Student: How does a nanobody grip a helical surface where charged side chains, mostly glutamates, sit among greasy leucines? That is the problem posed by this NIPSNAP domain-containing protein from an unclassified Streptomyces.

The target: MITCHLRYEIDPRQVSAFEEYVTGWIPIVNRLGGTHHGCFLPSEGANDIAYALFSFPSLAAYESYREAIRRDAEARGLWQLSEQTGCIRRFDRTFLRPVTGVTGARATA

The starting nanobody: QVQLVESGGGLVQVGGSLRLSCVVSGSSSNLFNMGWYRQAPGKRREMVADIFRYGIIVYAGSVKGRFTISRDNAKKTSYLQMNNVKPEDTGVYYCRLRTYGLYWGQGTQVTVSS

The two are predicted to dock like this:
């Protein structure tokens, strides 16, 4: 299991466009073999930093996902949205090993 | 059951115009994230135009300036106005709705003839 952490530097005048962009990736990631963990927009503090997290079973699965999105019509639409609005100034990808067996709130029922 | 029904396809002369419509039934949501996609024989389905939740509109470069997407939430309808059509615009046109799920119409054929 590998987790991709995306840190975005966005244009704070284009938060609505960025919200459309980053949420549009949720169904794309999920249908192409990933698990999307959510999108996080600026709230308090810096007004131009946002995050997204998603995981794949392996780096090989992530590589296959990268090839698939190059040919995906919905992914192309999101890239055009980003390009036309300029909502993303810069981003960083970091690949992380998740800690398993202690994640999140546990279902008690 | 969410259903999307395209209409308005058919034969059109090069340089002509055609208006596609997509009526959505079975949804109580606003028509956020409406799009039009097309597929020519032997090619992948490609985005033609998208209209997003906050009103941002995106076009494929090949149709920008010639096609116009719009929506009418009261009629639960999305439109694609196709002007100055070219032979490469030939294909099956699909409307797509993204709400809580992803929904596709069955498609309408557009054929551009010389």
């Amino acid at each position: 299991m590998i987790t991709c952490h995306l840190r975005y530097e966005i244009d704070p005048r284009q938060v609505s466009a960025f919200e459309e962009y980053v949420t549009g990736w949720i169904p794309i990631v999920n249908r192409l073999g990933g698990t999307h963990h959510g999108c996080f927009l600026p709230s308090e503090g810096a007004n131009d930093i946002a995050y997204a997290l998603f995981s794949f079973p392996s780096l090989a699965a992530y590589e296959s996902y990268r090839e698939a999105i190059r040919r995906d019509a919905e992914a192309r639409g999101l890239w055009q949205l980003s390009e036309q609005t300029g909502c993303i100034r810069r981003f960083d990808r970091t690949f992380l090993r998740p800690v398993t067996g202690v994640t999140g709130a546990r279902a008690t029922a | 059951q969410v259903q999307l029904v395209e209409s308005g396809g058919g034969l059109v002369q090069v340089g002509g115009s055609l208006r596609l419509s997509c009526v959505v039934s079975g949804s109580s949501s606003n028509l956020f994230n409406m799009g039009w996609y097309r597929q020519a024989p032997g090619k992948r389905r490609e985005m033609v135009a998208d209209i997003f939740r906050y009103g941002i509109i995106v076009y494929a470069g090949s149709v920008k300036g010639r096609f116009t997407i719009s929506r009418d939430n009261a009629k639960k309808t999305s439109y694609l106005q196709m002007n100055n059509v070219k032979p490469e615009d030939t294909g099956v046109y699909y409307c797509r709705l993204r709400t809580y799920g992803l929904y596709w119409g069955q498609g309408t054929q557009v054929t551009v003839s010389s």

Tutor: It has to cover the nonpolar patches without stranding the charges. Every structure and outcome here is a computed prediction about the interface, with nothing measured. Numbering runs sequentially along each chain, not by an antibody scheme. Each round alters the incumbent, the best design so far.

Student: Round one changes the nanobody's Arg96 to Ile, Arg98 to Lys and Leu102 to Gln, all in CDR3. What do they touch?

Tutor: All meet target Glu74: Arg96 faintly, Arg98 through a salt bridge, Leu102 by packing. Predicted binding is about the same, so the incumbent stays. Lys98 loses the bridge, but Ile96 rests against Glu74, and Gln102 touches target Pro27 and hydrogen-bonds to Arg31 and Glu74. Gains and losses may cancel.

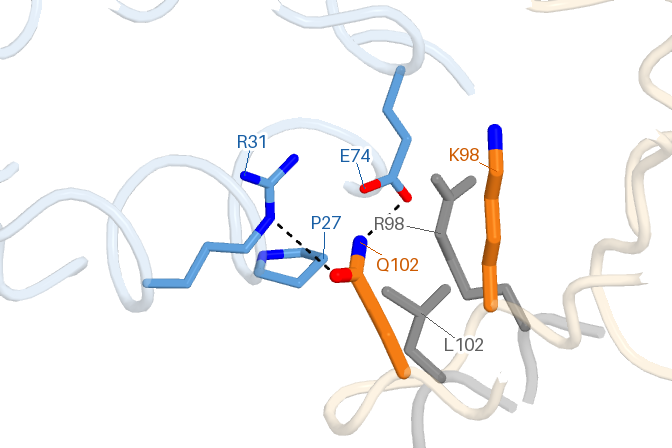
Leu102 to Gln and Arg98 to Lys near Pro27, Arg31 and Glu74, with old side chains gray, new ones orange and target residues blue. The close-ups each come from a single predicted structure, whose polar contacts are dashed; the discussion ignores those that don't recur across predictions.

Student: What about Phe52 to Asn, Arg53 to His and Gly55 to Met, in CDR2?

Tutor: Phe52 lies against target Glu20, Leu78 and Leu81. Arg53 pairs with Glu19 and makes a backbone hydrogen bond to Glu20, which Gly55 grazes. The variant is predicted to bind worse. It has no reliable placement, so any blame on the lost ring or charge is a guess.

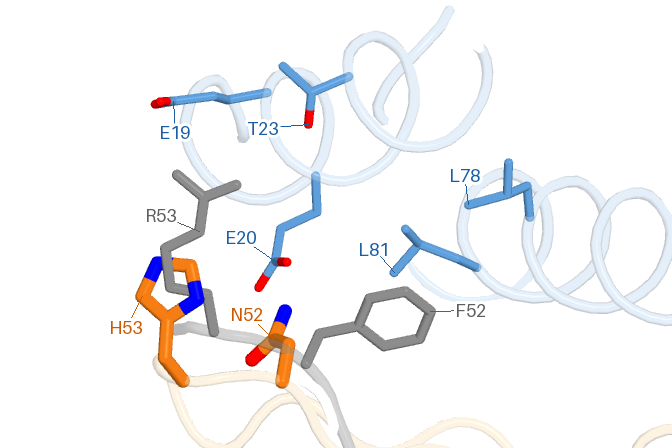
Phe52 to Asn and Arg53 to His, overlaid on the earlier pose near target Glu19, Glu20, Leu78 and Leu81.

Student: And Tyr54 to Asn, Arg96 to Thr and Leu102 to Val?

Tutor: Tyr54, in CDR2, covers target Ser16, Glu19 and Glu20, with a backbone hydrogen bond to Glu20; the other two border Glu74. Predicted binding is weaker. The complex is too uncertain to show which change matters.

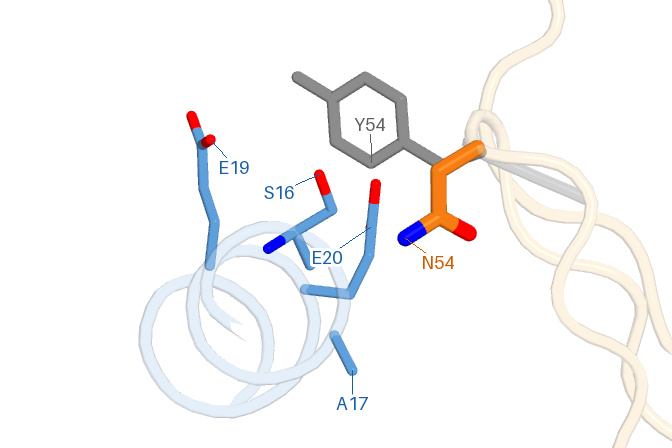
Tyr54 to Asn beside target Ser16, Ala17, Glu19 and Glu20.

Student: Round four takes Asn33 to Asp, Phe52 to Tyr and Arg98 to Glu.

Tutor: Asn33, in CDR1, brushes target Glu20, Phe52 covers the leucines, and Arg98 bridges to Glu74. These changes are expected to hurt. No dependable pose emerges, though placing two new acids near glutamates plausibly causes repulsion.

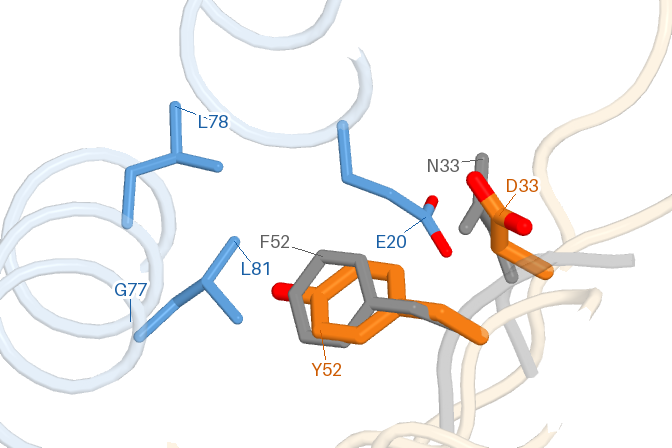
Phe52 to Tyr and Asn33 to Asp, overlaid on the earlier pose near target Glu20, Gly77, Leu78 and Leu81.

Student: How do Arg53 to Lys, Gly55 to His and Val58 to Trp fare?

Tutor: Arg53 and Gly55 face the target's Glu19 and Glu20 region, while Val58, also in CDR2, touches Gln80 and Leu81. Predicted binding is weaker, and the incumbent stands. The added rings might crowd the interface, but the placement is too doubtful to tell.

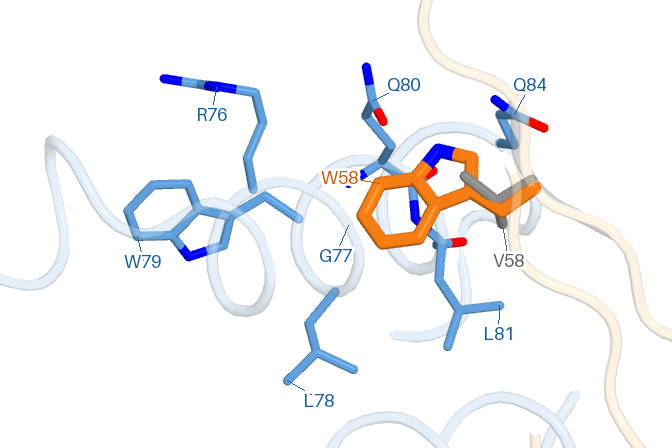
Val58 to Trp, overlaid on the earlier pose near target Gly77, Gln80, Leu81 and Gln84.

Student: Round six has Tyr54 to Val, Ile57 to Ala and Gly101 to Tyr.

Tutor: Tyr54 spans target Ser16, Glu19 and Glu20, Ile57 skims Gln84, and Gly101 has no consistent partner. Predicted binding is much stronger, and this becomes the incumbent. Val54 keeps the Ser16 contact and the backbone bond to Glu20, while Ala57 and Tyr101 only graze the target. Phe52 trades target Leu78 for Gly77, framework Tyr37 gains a hydrogen bond to Glu74, and Arg53 loses its salt bridge. Perhaps a smaller residue 54 lets the loop reseat, but this round cannot separate the changes.

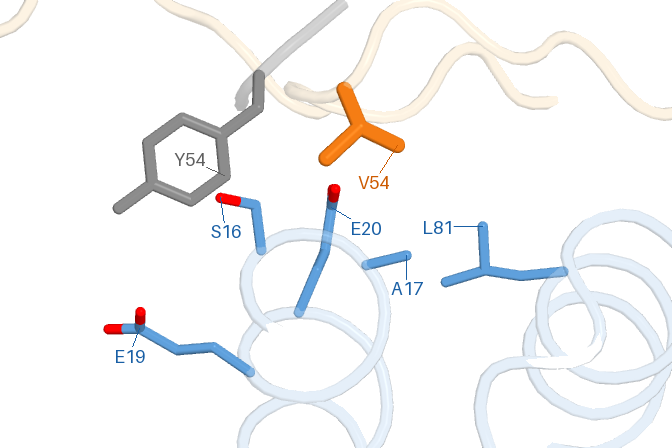
Tyr54 to Val near target Ser16, Ala17, Glu19 and Glu20.

Student: What does Ile56 to Val do alone?

Tutor: Ile56, in CDR2, leans on target Leu81. Predicted binding hardly moves, so isoleucine stays. Val56 touches Leu81 and Gln84, suggesting that either branched side chain serves.

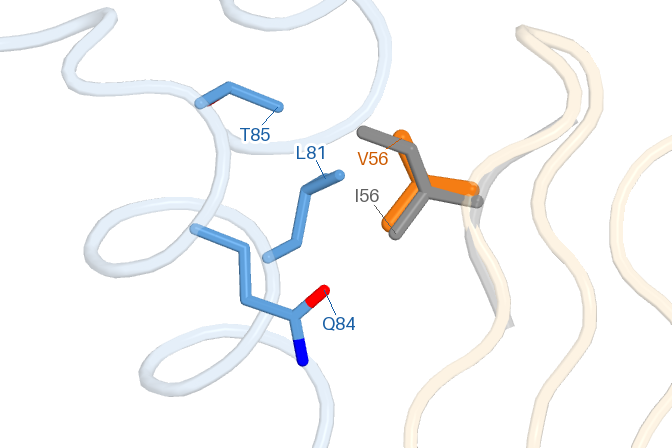
Ile56 to Val beside target Leu81, Gln84 and Thr85.

Student: And Val58 to Leu?

Tutor: Val58 now rests on target Gln80. The change is expected to help, and it joins the incumbent. Leu58 reaches target Gly77 as well, and Ile56 picks up Gln84. Glycine leaves an open patch on a helix, which the longer leucine probably fills.

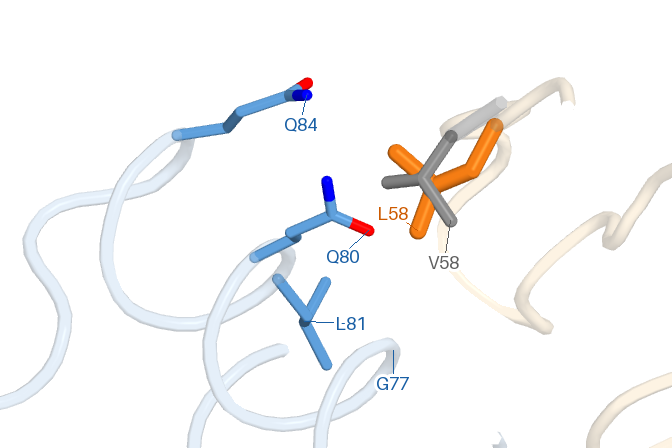
Val58 to Leu near target Gly77, Gln80, Leu81 and Gln84.

Student: Round nine brings Phe32 to Lys, Asn33 to Leu and Tyr100 to Leu.

Tutor: Phe32, in CDR1, has no regular contact, Asn33 brushes target Glu20, and Tyr100, in CDR3, lies on Thr23 and Ile26. This design is predicted to bind better, and all three are carried forward. Leu100 keeps Ile26, Leu33 still brushes Glu20, and Lys32 hovers by Glu19, Glu20 and Thr23. Phe52 regains target Leu78 and Ile56 adds Leu81 and Thr85, though Tyr37 loses its hydrogen bond. Fuller packing or lysine's charge near the acids could be responsible.

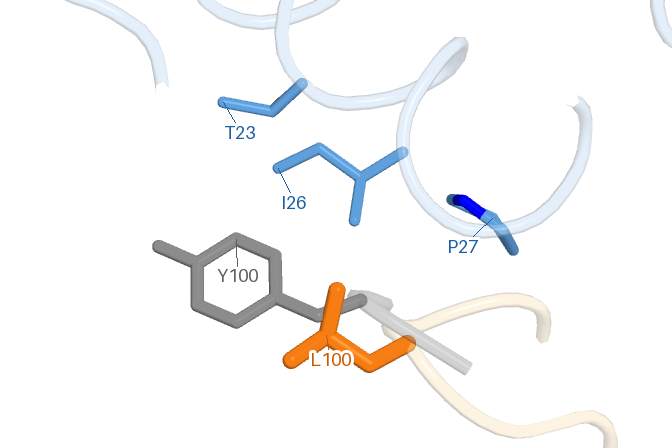
Tyr100 to Leu near target Thr23, Ile26 and Pro27.

Student: What happens with Leu33 to Tyr?

Tutor: Leu33 has only that light touch on target Glu20. Predicted binding is weaker, so leucine remains. Tyr33 gains a hydrogen bond to target Glu74, while Ile56 loses Gln84. The ring may nudge CDR2 aside, costing more than the bond returns.

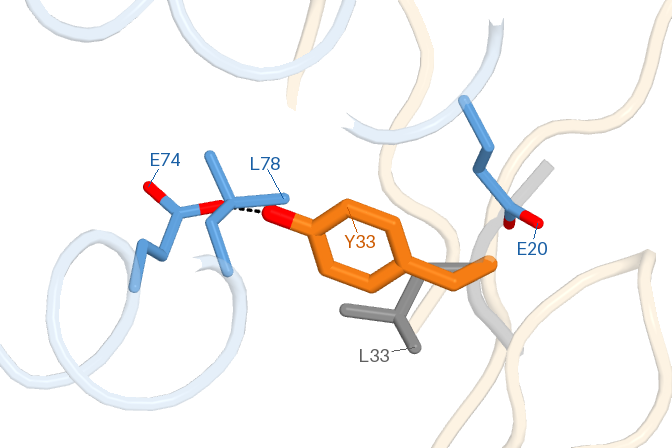
Leu33 to Tyr near target Glu20, Glu74 and Leu78.

Student: Next come Leu58 to Thr, Arg96 to Lys and Arg98 to Tyr.

Tutor: Leu58 covers target Gly77 and Gln80. Both arginines now form salt bridges with Glu74, and Arg98 also lies on Pro27, near the like-charged Arg31. The variant is predicted to bind far worse and is dropped. Thr58 and Lys96 keep their partners, but Tyr98 gives up the bridge, touching Pro27 and hydrogen-bonding to the backbone of Thr23. Val54, Ile56 and Leu100 each lose a contact. Despite new polar bonds elsewhere, the missing bridge and looser packing probably dominate.

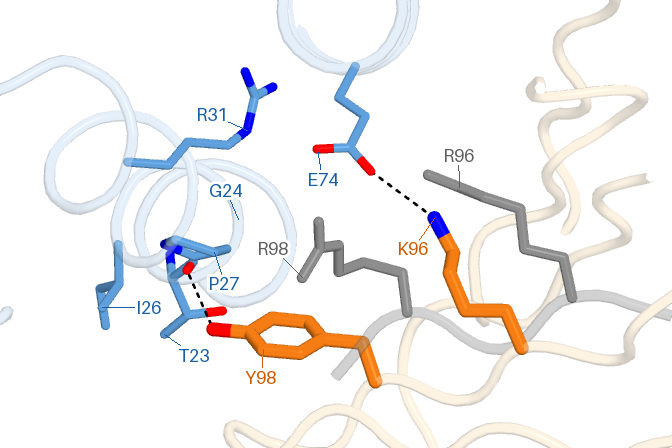
Arg98 to Tyr and Arg96 to Lys near target Thr23, Pro27, Arg31 and Glu74.

Student: Round twelve returns to Ile56 to Val, on the present incumbent.

Tutor: Ile56 now touches target Leu81, Gln84 and Thr85. Predicted binding is essentially unchanged, and the incumbent holds. Val56 loses only Thr85, so that contact seems to matter little.

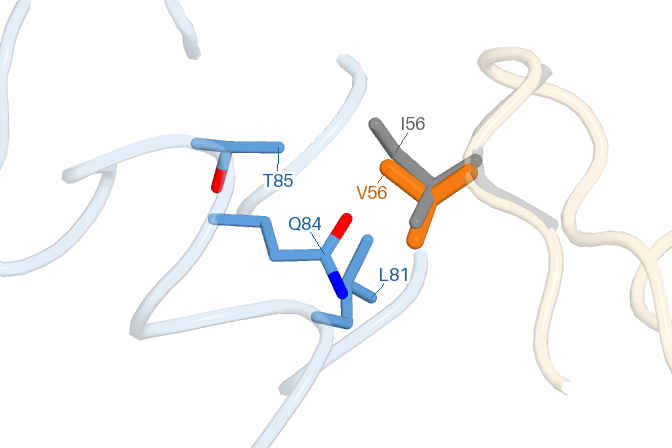
Ile56 to Val near target Leu81, Gln84 and Thr85.

Student: What about Phe52 to Pro, Arg96 to Leu and Leu100 to Ala?

Tutor: Phe52 sits among target Glu20, Gly77, Leu78 and Leu81, Arg96 pairs with Glu74, and Leu100 touches Ile26. Predicted binding is much weaker. No trustworthy pose remains, perhaps because three separate anchors go at once.

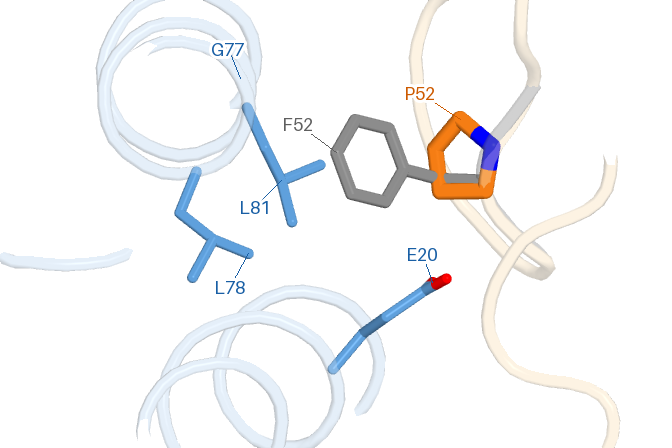
Phe52 to Pro, overlaid on the earlier pose near target Glu20, Gly77, Leu78 and Leu81.

Student: And Phe52 to Trp, Arg96 to Leu and Thr99 to Ser?

Tutor: Phe52 and Arg96 start from those same contacts, and Thr99, in CDR3, skims target Pro27. The set is expected to hurt badly, and its placement is unreliable. Tryptophan may be too large, but this round and the previous one both remove Arg96's charge, which could equally explain them.

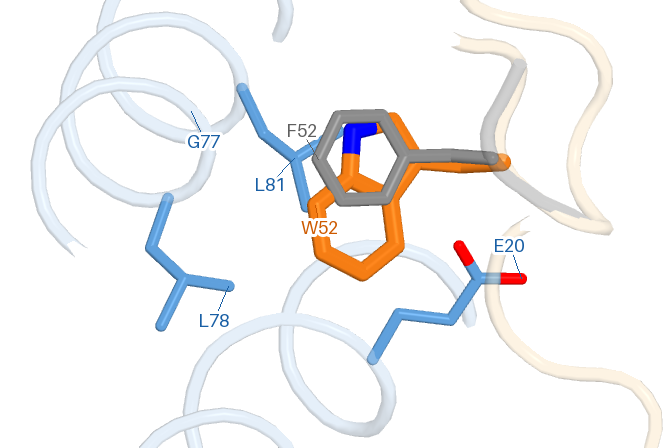
Phe52 to Trp near target Glu20, Gly77, Leu78 and Leu81.

Student: Round fifteen is Arg98 to Lys by itself.

Tutor: Arg98 lies across target Pro27 and bridges to Glu74. With lysine, predicted binding is weaker. Lys98 scarcely reaches either residue, so arginine's length and broad guanidinium group seem to matter beyond charge alone. In round one, the accompanying changes may have masked this loss.

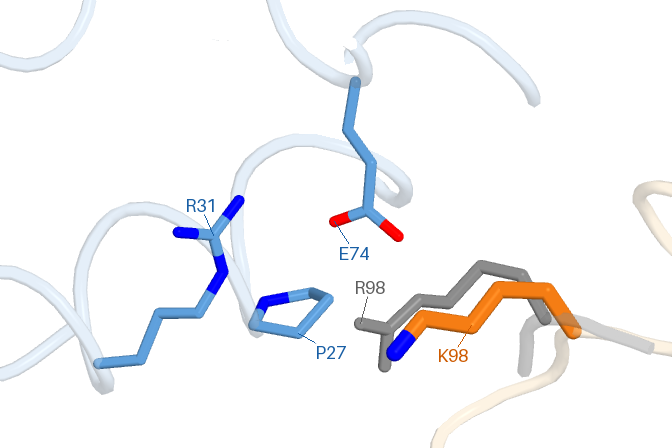
Arg98 to Lys near target Pro27, Arg31 and Glu74.

Student: What of Leu100 to Phe?

Tutor: Leu100 nestles against target Ile26. The variant is predicted to bind worse, so leucine stays. Phe100 touches the same residue, and the contacts leave the difference unexplained.

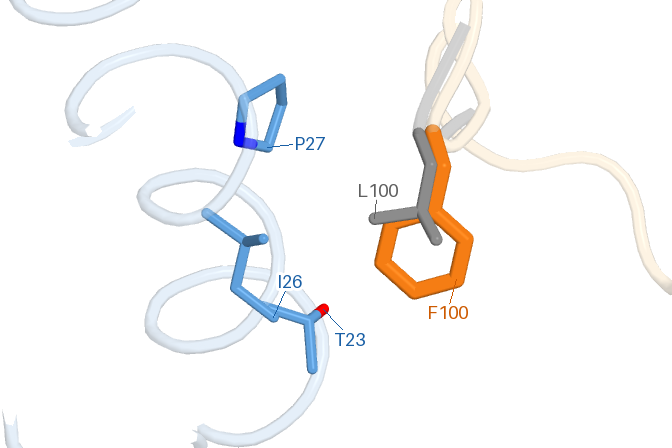
Leu100 to Phe near target Thr23, Ile26 and Pro27.

Student: And Val54 to Tyr, restoring the starting residue?

Tutor: Val54 touches target Ser16 and Ala17 and makes the backbone hydrogen bond to Glu20. Predicted binding becomes much weaker. Tyr54 keeps the packing but loses that bond, and Ile56 slips off target Thr85. The ring probably keeps the loop from seating closely, which suggests valine contributed substantially in round six.

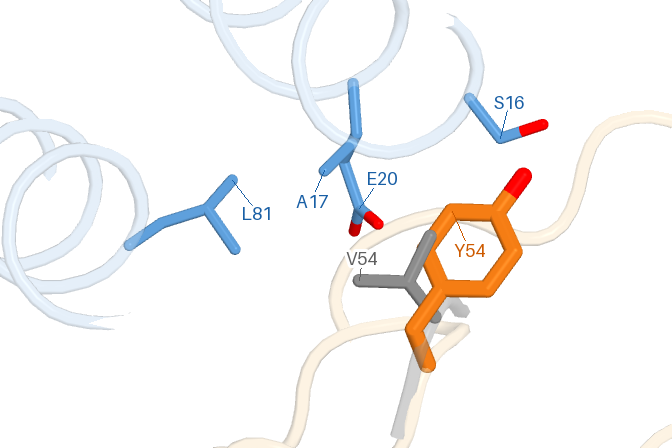
Val54 to Tyr near target Ser16, Ala17, Glu20 and Leu81.

Student: How about Leu33 to Asp, Phe52 to Leu and Leu58 to Asn?

Tutor: Leu33 borders target Glu20, Phe52 covers the patch around Leu78 and Leu81, and Leu58 lies on Gly77 and Gln80. This variant is predicted to bind far worse, with no credible pose. Reduced nonpolar cover and an acid beside Glu20 are both plausible causes.

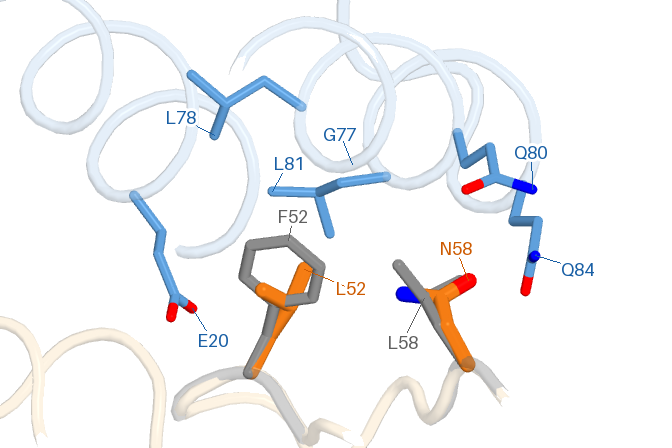
Phe52 to Leu and Leu58 to Asn, overlaid on the earlier pose near target Gly77, Leu78, Gln80 and Leu81.

Student: Which design comes out best overall?

Tutor: The incumbent from round nine, carrying Lys32, Leu33, Val54, Ala57, Leu58, Leu100 and Tyr101. It is predicted to bind much better than the start, with a confidently modelled interface.

Its sequence: QVQLVESGGGLVQVGGSLRLSCVVSGSSSNLKLMGWYRQAPGKRREMVADIFRVGIALYAGSVKGRFTISRDNAKKTSYLQMNNVKPEDTGVYYCRLRTLYLYWGQGTQVTVSS

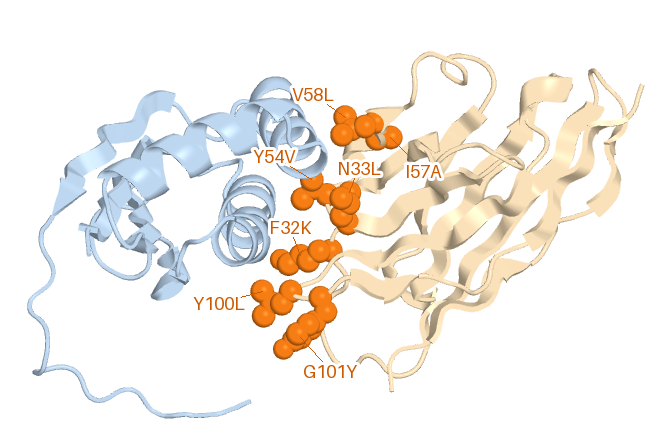
The whole final complex, with the target pale blue, the nanobody pale orange and side chains that differ from the start as orange spheres.

Student: So what does this target want from a binder?

Tutor: The predictions favor a nonpolar CDR2 fitted closely to the helices. That means compact Val54 by target Ser16 and Ala17, Ile or Val at 56 against Leu81, and Leu58 over Gly77 and Gln80, with positions 53 and 54 making backbone hydrogen bonds to Glu20. Phe52 sits centrally on target Leu78 and Leu81; every replacement fares worse, though always alongside other changes.

In CDR3 they favor Arg98 paired with target Glu74, probably supported by Arg96, and Leu100 against Ile26. They disfavor tyrosine at the nanobody's positions 33 and 54, phenylalanine at 100 and lysine at 98. With less certainty, they also argue against adding acids near the target's glutamates.